# Side chains at the interface of a minibinder and PdhR

The surface we are looking at is a mostly helical patch on PdhR, a transcriptional regulator from a Rhodospirillaceae bacterium. Two stretches of the target chain lie side by side here, mixing nonpolar and charged side chains with short loops. A 67-residue minibinder covered the patch with its second and third helices.

Here is the target: MTETAESKQSAVDPFRQVERATISDTIVAQIRELVTNGTLKPGDRLPSERDLCKRFAVGRTSVREALKPLITMGLLEGRIGSGTYVAAETGQFRKPLEWGLLGDLSGQDDLVEARHMLETNAAYWAALRAEPDNLTAIETTVQGMAESLRQPEHFQEFDANFHFEIARATQNKILFRLINVIRGQIQTWIGERLTLSSDRTEALAEISLNQHREVLAAIISGDGDAARDAMDRHIQTATRDLRGIAK

And here is the starting binder: MTELEREREEVIRAFRELLEEYEEKFGPDESRTRWMRRILEAFLRVEGSAVERGIRRFRHMIRALRQ

Predicted structure:
Amino acid sequence: MTETAESKQSAVDPFRQVERATISDTIVAQIRELVTNGTLKPGDRLPSERDLCKRFAVGRTSVREALKPLITMGLLEGRIGSGTYVAAETGQFRKPLEWGLLGDLSGQDDLVEARHMLETNAAYWAALRAEPDNLTAIETTVQGMAESLRQPEHFQEFDANFHFEIARATQNKILFRLINVIRGQIQTWIGERLTLSSDRTEALAEISLNQHREVLAAIISGDGDAARDAMDRHIQTATRDLRGIAK
Amino acid sequence: MTELEREREEVIRAFRELLEEYEEKFGPDESRTRWMRRILEAFLRVEGSAVERGIRRFRHMIRALRQ
């Protein structure tokens, strides 16, 4: 519920009518669209607040109110004395969800369960909805993994990109964003554990690669149930192996 | 034989021919060749409503791989 100073009421009636949209909401939507359609790329610097005021034909208060939620959501980063930037690809929605939705998790089991629910169904819908460019993008990530079996950080990047491209192939923008947030937290957990065992890491990478190939083959075949089942096996194995690395 | 069954057989035949070309050029154990074999095996198990989707995807993939 959005409130203004005018919408706060006396003790007789504490609730006031709210407006449907504000100028700041419109600015948020425009900037979000520019980032999501690739016009503004990760790392790009936004025009200054003054320039944004000119371009949107609005006052500074409206621009500042629009930038706040975009920074809070992790789409933008404010850098003191340097301006506002589009957040890096990894982790751009993670901070708001960590303190609002994920920040109070007592352990990693809830995160793994949420990942399982979201990603197995993403594989199902990708099998039904993937376009040719989606399939090519997923294939490219699997090839990158195959070339990186002895380079854990590169393998991890391609692994993250594999799941990212499957989520994109669902044609569901909300599912895509939620998976990216969940994956950001999981990637941090994976990275911390991979520094513990190089020999075990390569063996896990080979198993993971083969499972990624099974998921991709099912998606290419167009069989949603097969894709969900392959992803389920992959996530269960990956989770078990990460827990096995822990002391 | 139905039109869908004929289309399925045509796509399988075309993909097998492409797989044979990869086996000759790159070897049967090369990474791309093994991957193509897995994809064919996955398609051979497809039944029901997924068959039409799989046919379209295999046609697209065959065209892309021959360019």

All structures and outcomes were computed predictions, with no confirmation by experiment. We will compare each mutant with the baseline, meaning the best design up to that point.

## 1. R57K

Let's begin on binder helix 3, where Arg57 became lysine. The arginine had hydrogen-bonded to the backbone of target Ala127, Ala130 and Ile219 while resting against Leu135 and Ile220.

Scoring R57K suggested poorer binding to the target. The mutant could not be placed reliably, so we have no new contacts to inspect. Lysine kept the positive charge, but its single amino group probably could not reproduce arginine's spread of hydrogen bonds.

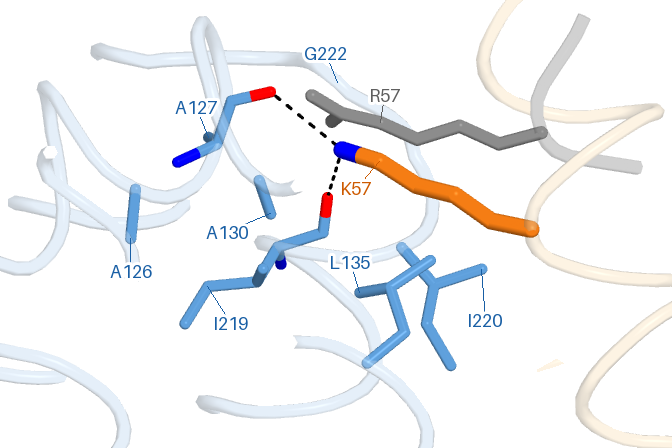
R57K is shown with the old side chain in gray, the new one in orange and target residues, including Ala127, Ala130, Ile219 and Ile220, in blue. Here and below, any dashes link polar atoms that lie close in one sampled model; the text goes by what most predictions agree on, which may be fewer bonds.

## 2. R53L

One turn earlier in the helix, binder Arg53 became leucine. It had lain against target Leu128 and donated a hydrogen bond to the backbone of Gly222.

For this binder, R53L was predicted to hinder binding, and no dependable arrangement of the complex emerged. Leucine could offer a nonpolar surface but no side-chain hydrogen bond, which may have been the cost.

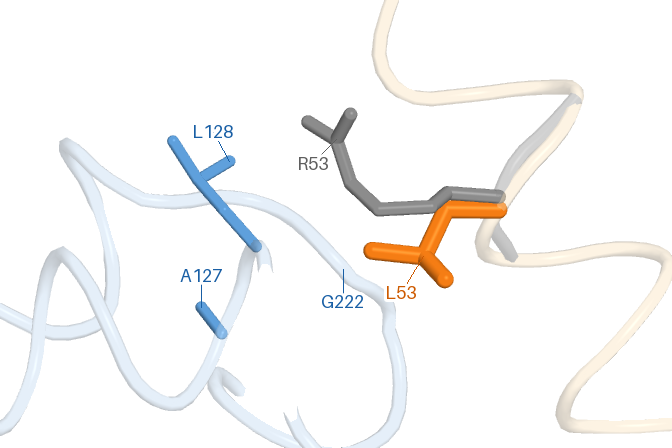
R53L is laid onto the baseline pose beside target Ala127, Leu128 and Gly222.

## 3. R53H

This mutant put histidine in place of the same Arg53, the binder's link to target Leu128 and Gly222.

Predicted binding by the R53H mutant trailed that of the baseline, and its placement was uncertain. Histidine can donate a hydrogen bond, but it is shorter and usually neutral, so polarity alone apparently did not replace arginine here.

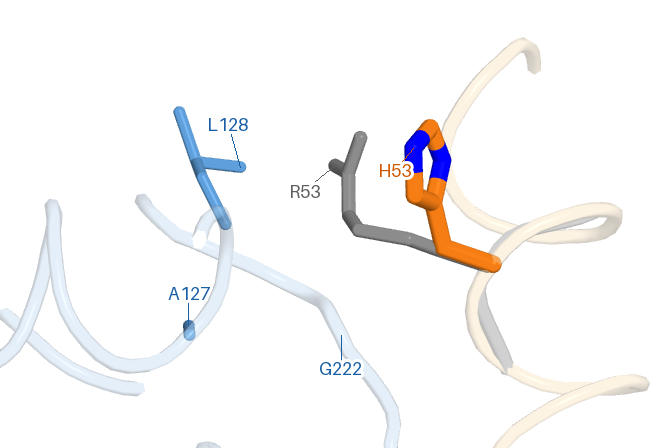
R53H is overlaid on the baseline pose near target Ala127, Leu128 and Gly222.

## 4. S31Q+R57S

Here two substitutions came together. Ser31, on binder helix 2, had hydrogen-bonded to target Arg213, while binder Arg57 had reached the backbone of target Ala127, Ala130 and Ile219.

Modelled binding to the target under S31Q+R57S was impaired. There was no trustworthy structure to read. Either substitution could have disturbed a hydrogen bond, and we cannot divide the blame.

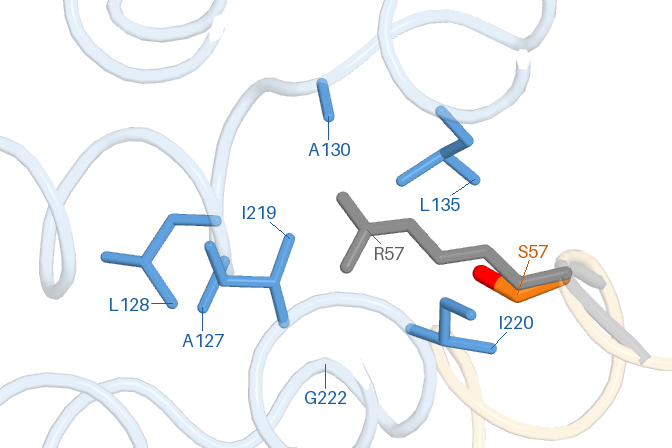
The R57S substitution is laid onto the baseline pose among target Ala127, Ala130, Leu135, Ile219 and Ile220.

## 5. G54T

Gly54, on binder helix 3, had only grazed target Ser221. It now became threonine.

Against the baseline, G54T was predicted to leave a poorer binder, so the starting design stayed in place. The mutant's position on the target was unresolved. One plausible reading is that the helix passed too close to the target to accommodate a branched side chain.

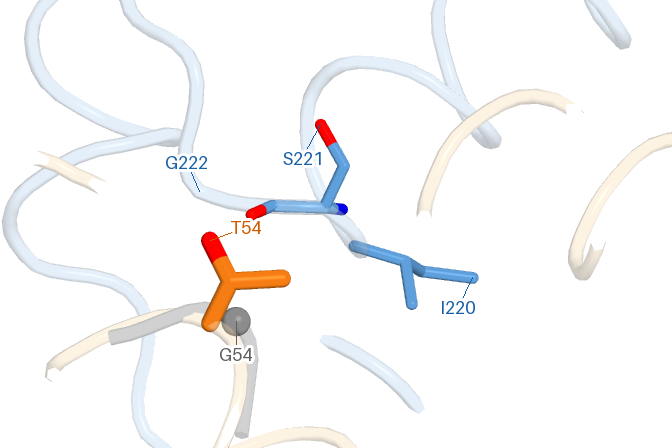
G54T is superimposed on the baseline pose beside target Ile220, Ser221 and Gly222.

## 6. F58L

Phe58, also on binder helix 3, had rested its ring on target Ile220. Leucine took its place.

Scoring F58L suggested better binding, and this mutant became the baseline. Leu58 only brushed Ile220, so the contacts do not explain the gain. Perhaps the smaller side chain let the helix settle more comfortably.

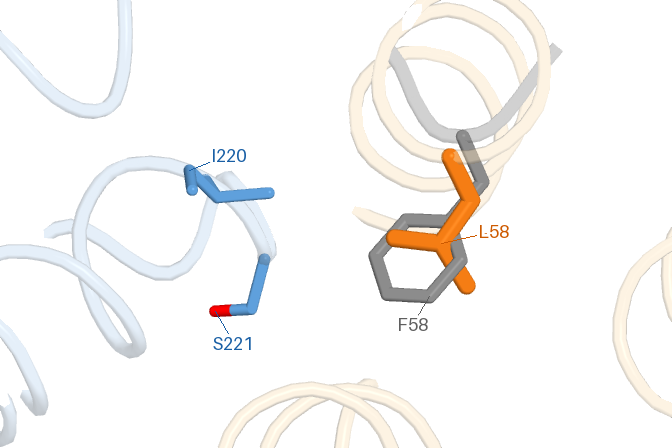
F58L is shown beside target Ile220 and Ser221.

## 7. F43Y+R53M

With Leu58 carried forward, binder Phe43 became tyrosine and Arg53 became methionine. Phe43, on helix 2, had lightly touched target Ser221, and Arg53 had contacted target Leu128 and the Gly222 backbone.

For this binder, F43Y+R53M was predicted to hinder binding severely, and it yielded no reliable pose. Methionine lacks arginine's charge and hydrogen-bond donors, which fits the earlier losses at position 53, although the tyrosine may also have contributed.

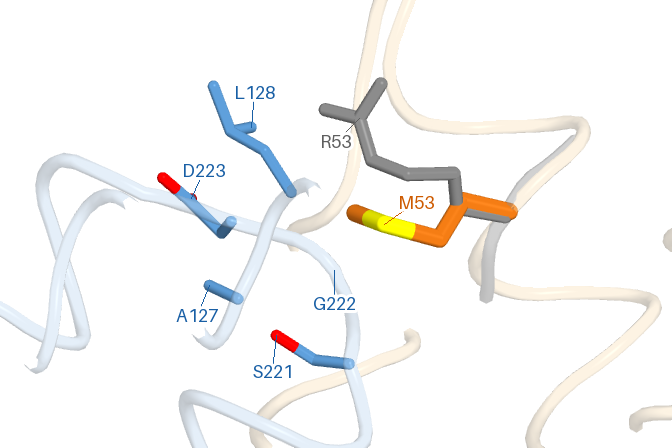
The R53M substitution is laid onto the baseline pose near target Leu128, Ser221 and Gly222.

## 8. R57K

Lysine returned at binder position 57, this time next to Leu58. In this baseline, Arg57 still bonded to the backbone of target Ala127, Ala130 and Ile219 and leaned on Leu135 and Ile220.

Predicted binding by the R57K mutant fell far behind that of the baseline, again without a credible placement. In both backgrounds, then, keeping the charge seemed insufficient, and hydrogen-bond geometry probably mattered more.

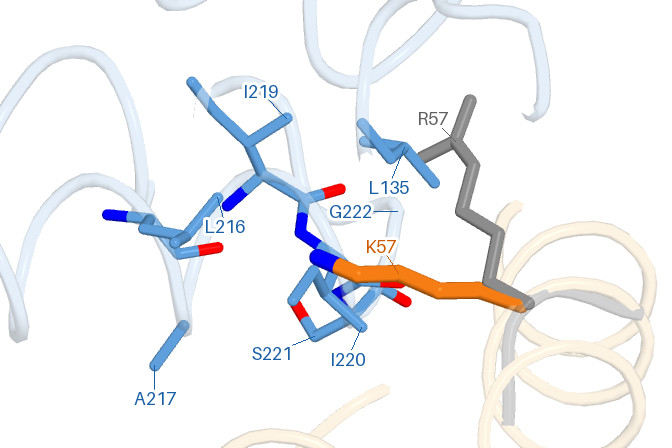
R57K is overlaid on the baseline pose with target Leu135, Ile219, Ile220 and Gly222.

## 9. R53S+G54N

Two neighbours on binder helix 3 changed together. Arg53 had engaged target Leu128 and Gly222, and Gly54 had made glancing contact with target Ile220 and Ser221.

Computed binding under R53S+G54N was greatly impaired, and the complex was poorly defined. Serine may have been too short and asparagine too bulky. Both ideas agree with the earlier single substitutions, but this pair could not separate them.

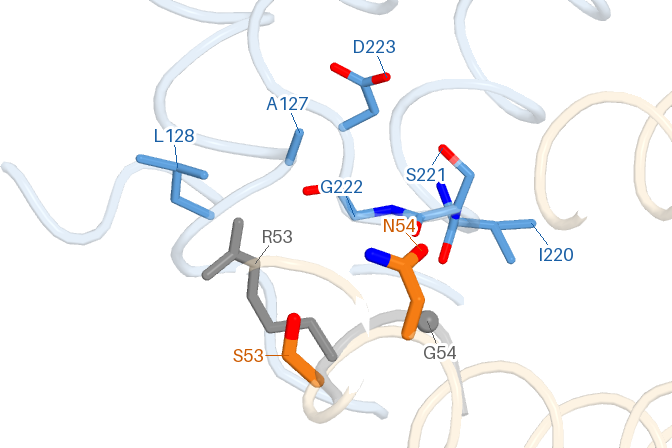
R53S+G54N is laid onto the baseline pose near target Leu128, Ile220, Ser221 and Gly222.

## 10. R57N

Now binder Arg57 became asparagine. Recall its partners on the target: the backbone of Ala127, Ala130 and Ile219, plus the nonpolar Leu135 and Ile220.

Against the baseline, R57N was predicted to make a far better binder, and it was carried forward with F58L. Asn57 stayed against Leu135 and Ile220 and hydrogen-bonded to the Ile220 backbone. Binder His60 also gained contact with target Leu135 and a hydrogen bond to Thr136. The short amide probably found a nearby backbone partner while letting the helix seat more snugly, something the longer lysine may have been unable to do.

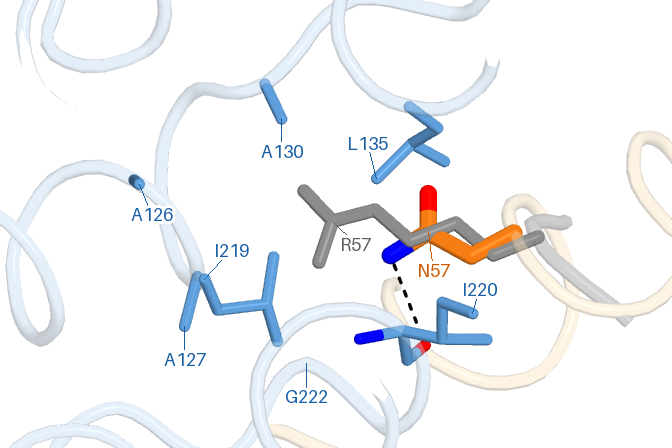
R57N is shown among target Ala127, Ala130, Leu135, Ile219 and Ile220.

## 11. S31Y

Back on binder helix 2, tyrosine replaced Ser31, which had hydrogen-bonded to target Arg213.

Scoring S31Y suggested much poorer binding. The ring lay against target Gln143, Ala146 and Arg213, and binder Arg53 picked up packing with target Gly222, but the hydrogen bond to Arg213 was gone. The extra contact apparently did not repay the loss of a small, well-placed polar group.

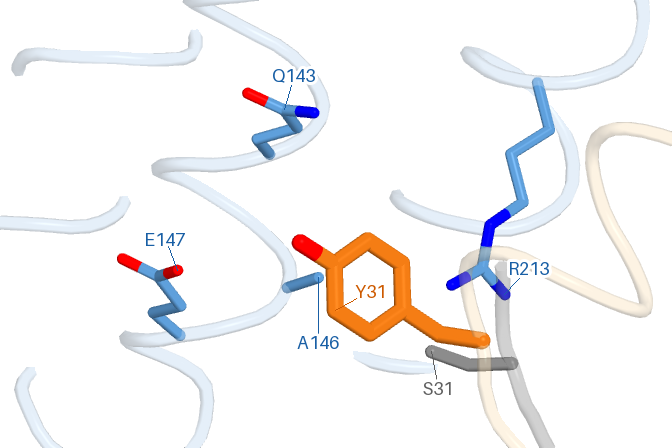
S31Y is shown with target Gln143, Ala146, Glu147 and Arg213.

## 12. F43Q

Binder Phe43, on helix 2 and just within reach of target Ser221, became glutamine.

For this binder, F43Q was expected to hinder binding. Gln43 did form a hydrogen bond to the backbone of target Ile220, so the interface contacts alone do not account for the loss. The phenylalanine may have helped hold the binder's own helices together.

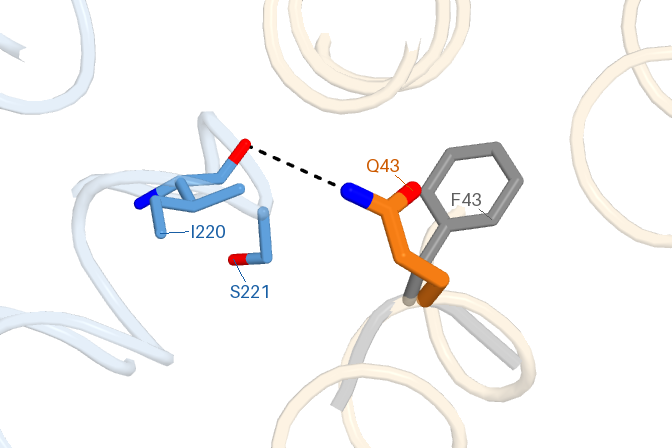
F43Q is shown next to target Ile220 and Ser221.

## 13. A42S

Next door, binder Ala42 became serine. In this baseline the alanine only skimmed target Ala217 and Ser221.

Predicted binding by the A42S mutant resembled that of the baseline, and alanine was retained. Serine made the same faint contacts, suggesting that there was room for its hydroxyl but little for it to do.

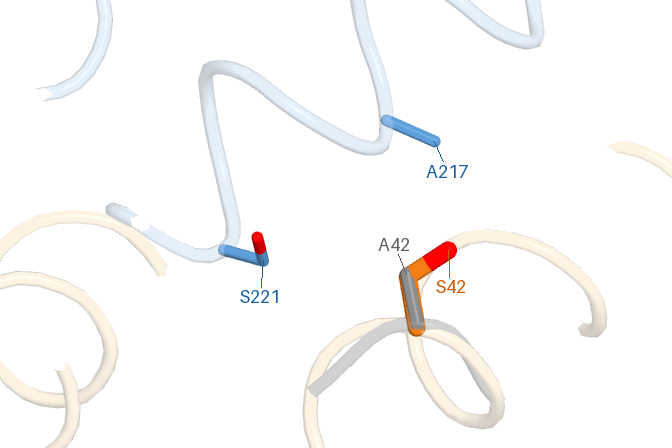
A42S is shown beside target Ala217 and Ser221.

## 14. V46Q

Val46 sat in the loop between binder helices 2 and 3, nestled against target Ser221. It became glutamine.

Modelled binding under V46Q was strongly impaired. Gln46 touched both Ser221 and Asp223 of the target, and binder Arg53 gained packing with target Gly222, so the contacts offer no clear explanation. A compact nonpolar side chain may have supported this loop better than a flexible polar one.

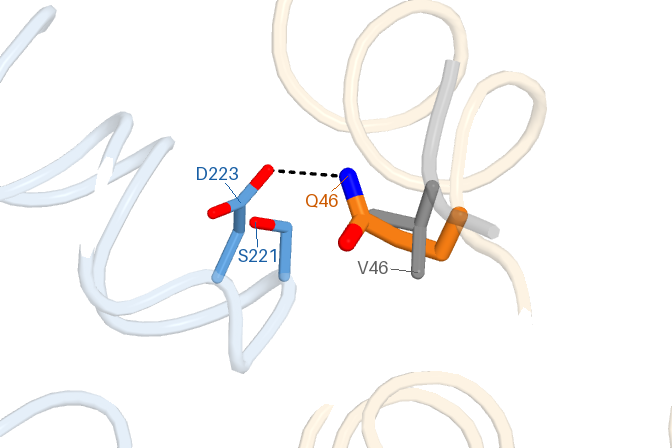
V46Q is shown with target Ser221 and Asp223.

## 15. A64Y+L65Y

Near the end of binder helix 3, Ala64 and Leu65 both became tyrosine. Neither had made any consistent contact with the target.

Against the baseline, A64Y+L65Y was predicted to give a far better binder, and both substitutions were kept. Tyr64 lay against target Thr136 and Glu139 and hydrogen-bonded to Gln143. Tyr65 both leaned on Glu139 and hydrogen-bonded to it.

The rest of the interface adjusted too. Binder Trp35 gained a hydrogen bond to target Glu139 and contact with Ala217, which binder Ile39 no longer touched. Binder Arg53 traded its backbone hydrogen bond at target Gly222 for one at Leu128. The tyrosines probably extended the interface by bringing rings and hydroxyls to a polar stretch of helix, though the credit belongs to them only as a pair.

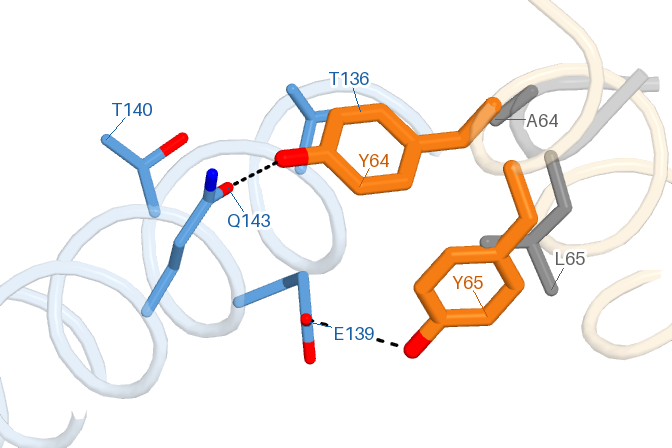
A64Y+L65Y is shown against target Thr136, Glu139, Thr140 and Gln143.

## 16. A50R

At the other end of binder helix 3, arginine replaced Ala50, which had made marginal contact with target Ser221 and Gly222.

Scoring A50R suggested essentially unchanged binding, and the baseline stood. Arg50 merely grazed target Gly222 and Gly224. Presumably this position lay at the rim, where a long side chain could fit without finding a firm partner.

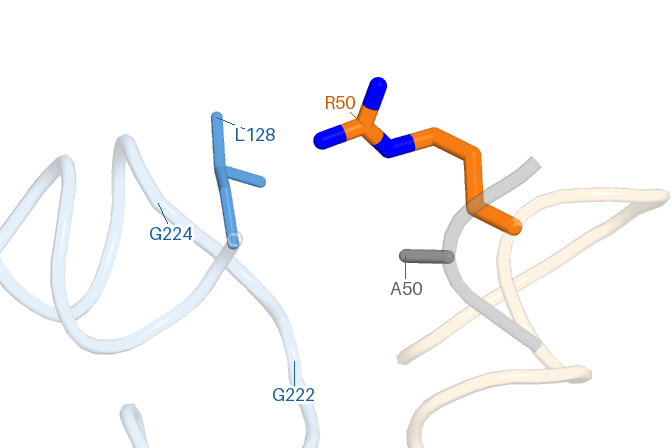
A50R is shown near target Leu128, Gly222 and Gly224.

## 17. R38A+Y64R

Binder Arg38, on helix 2, became alanine, and binder Tyr64 became arginine. Arg38 had lain against target Glu214 and Ala217, forming a salt bridge with the glutamate. Tyr64 had contacted target Thr136, Glu139 and Gln143.

For this binder, R38A+Y64R was predicted to be roughly binding-neutral, and it was not adopted. Ala38 scarcely reached Ala217, while Arg64 formed a salt bridge with target Glu139 and a hydrogen bond to Thr140. Binder Trp35 lost its hydrogen bond to Glu139 and gained contact with target Ile220. Gains may have offset losses, or both substitutions may have mattered little.

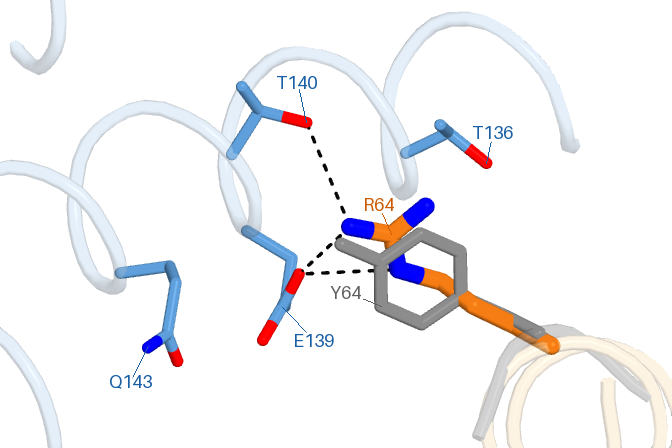
The Y64R substitution is shown with target Thr136, Glu139, Thr140 and Gln143.

## The overall best design

The best design carried R57N+F58L+A64Y+L65Y. It was predicted to bind far better than the start, with a confidently modelled interface.

Here is its sequence: MTELEREREEVIRAFRELLEEYEEKFGPDESRTRWMRRILEAFLRVEGSAVERGIRNLRHMIRYYRQ

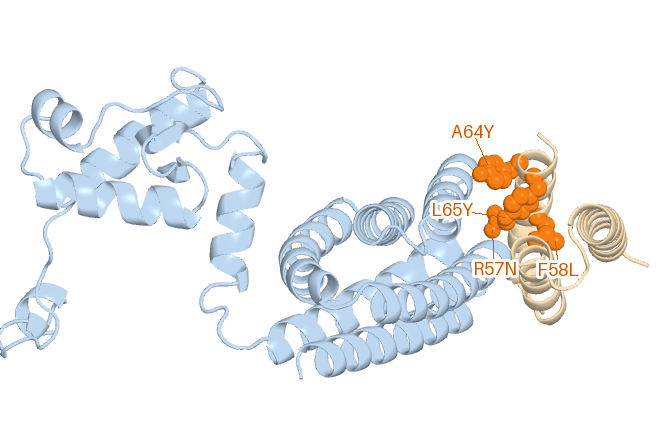
The whole final complex is shown with the target in pale blue, the binder in pale orange and the side chains that differ from the start as orange spheres.

So what did this target want from a binder? At the centre, the predictions favored nonpolar cover for target Leu216, Ala217 and Ile220, supplied by binder Trp35, Ile39, Ala42 and Met61, with leucine preferred to phenylalanine at position 58. They also favored hydrogen bonds to the target backbone from side chains of suitable length: a long arginine at binder position 53 and a short asparagine at 57, with His60 meeting target Pro132, Leu135 and Thr136.

Farther out, they favored the tyrosine pair at binder positions 64 and 65, facing target Thr136, Glu139 and Gln143, and a small serine at 31 for target Arg213. Serine at binder position 42, arginine at 50 and the combination R38A+Y64R were tolerated without predicted benefit.

The predictions argued against replacing binder Arg53, putting lysine at 57, adding bulk at 31 or 54, and exchanging the nonpolar residues at 43 and 46 for glutamine. Several of those mutants added contacts and still lost predicted affinity, so a side chain's fit to its position seemed to matter more than how much of the target it touched.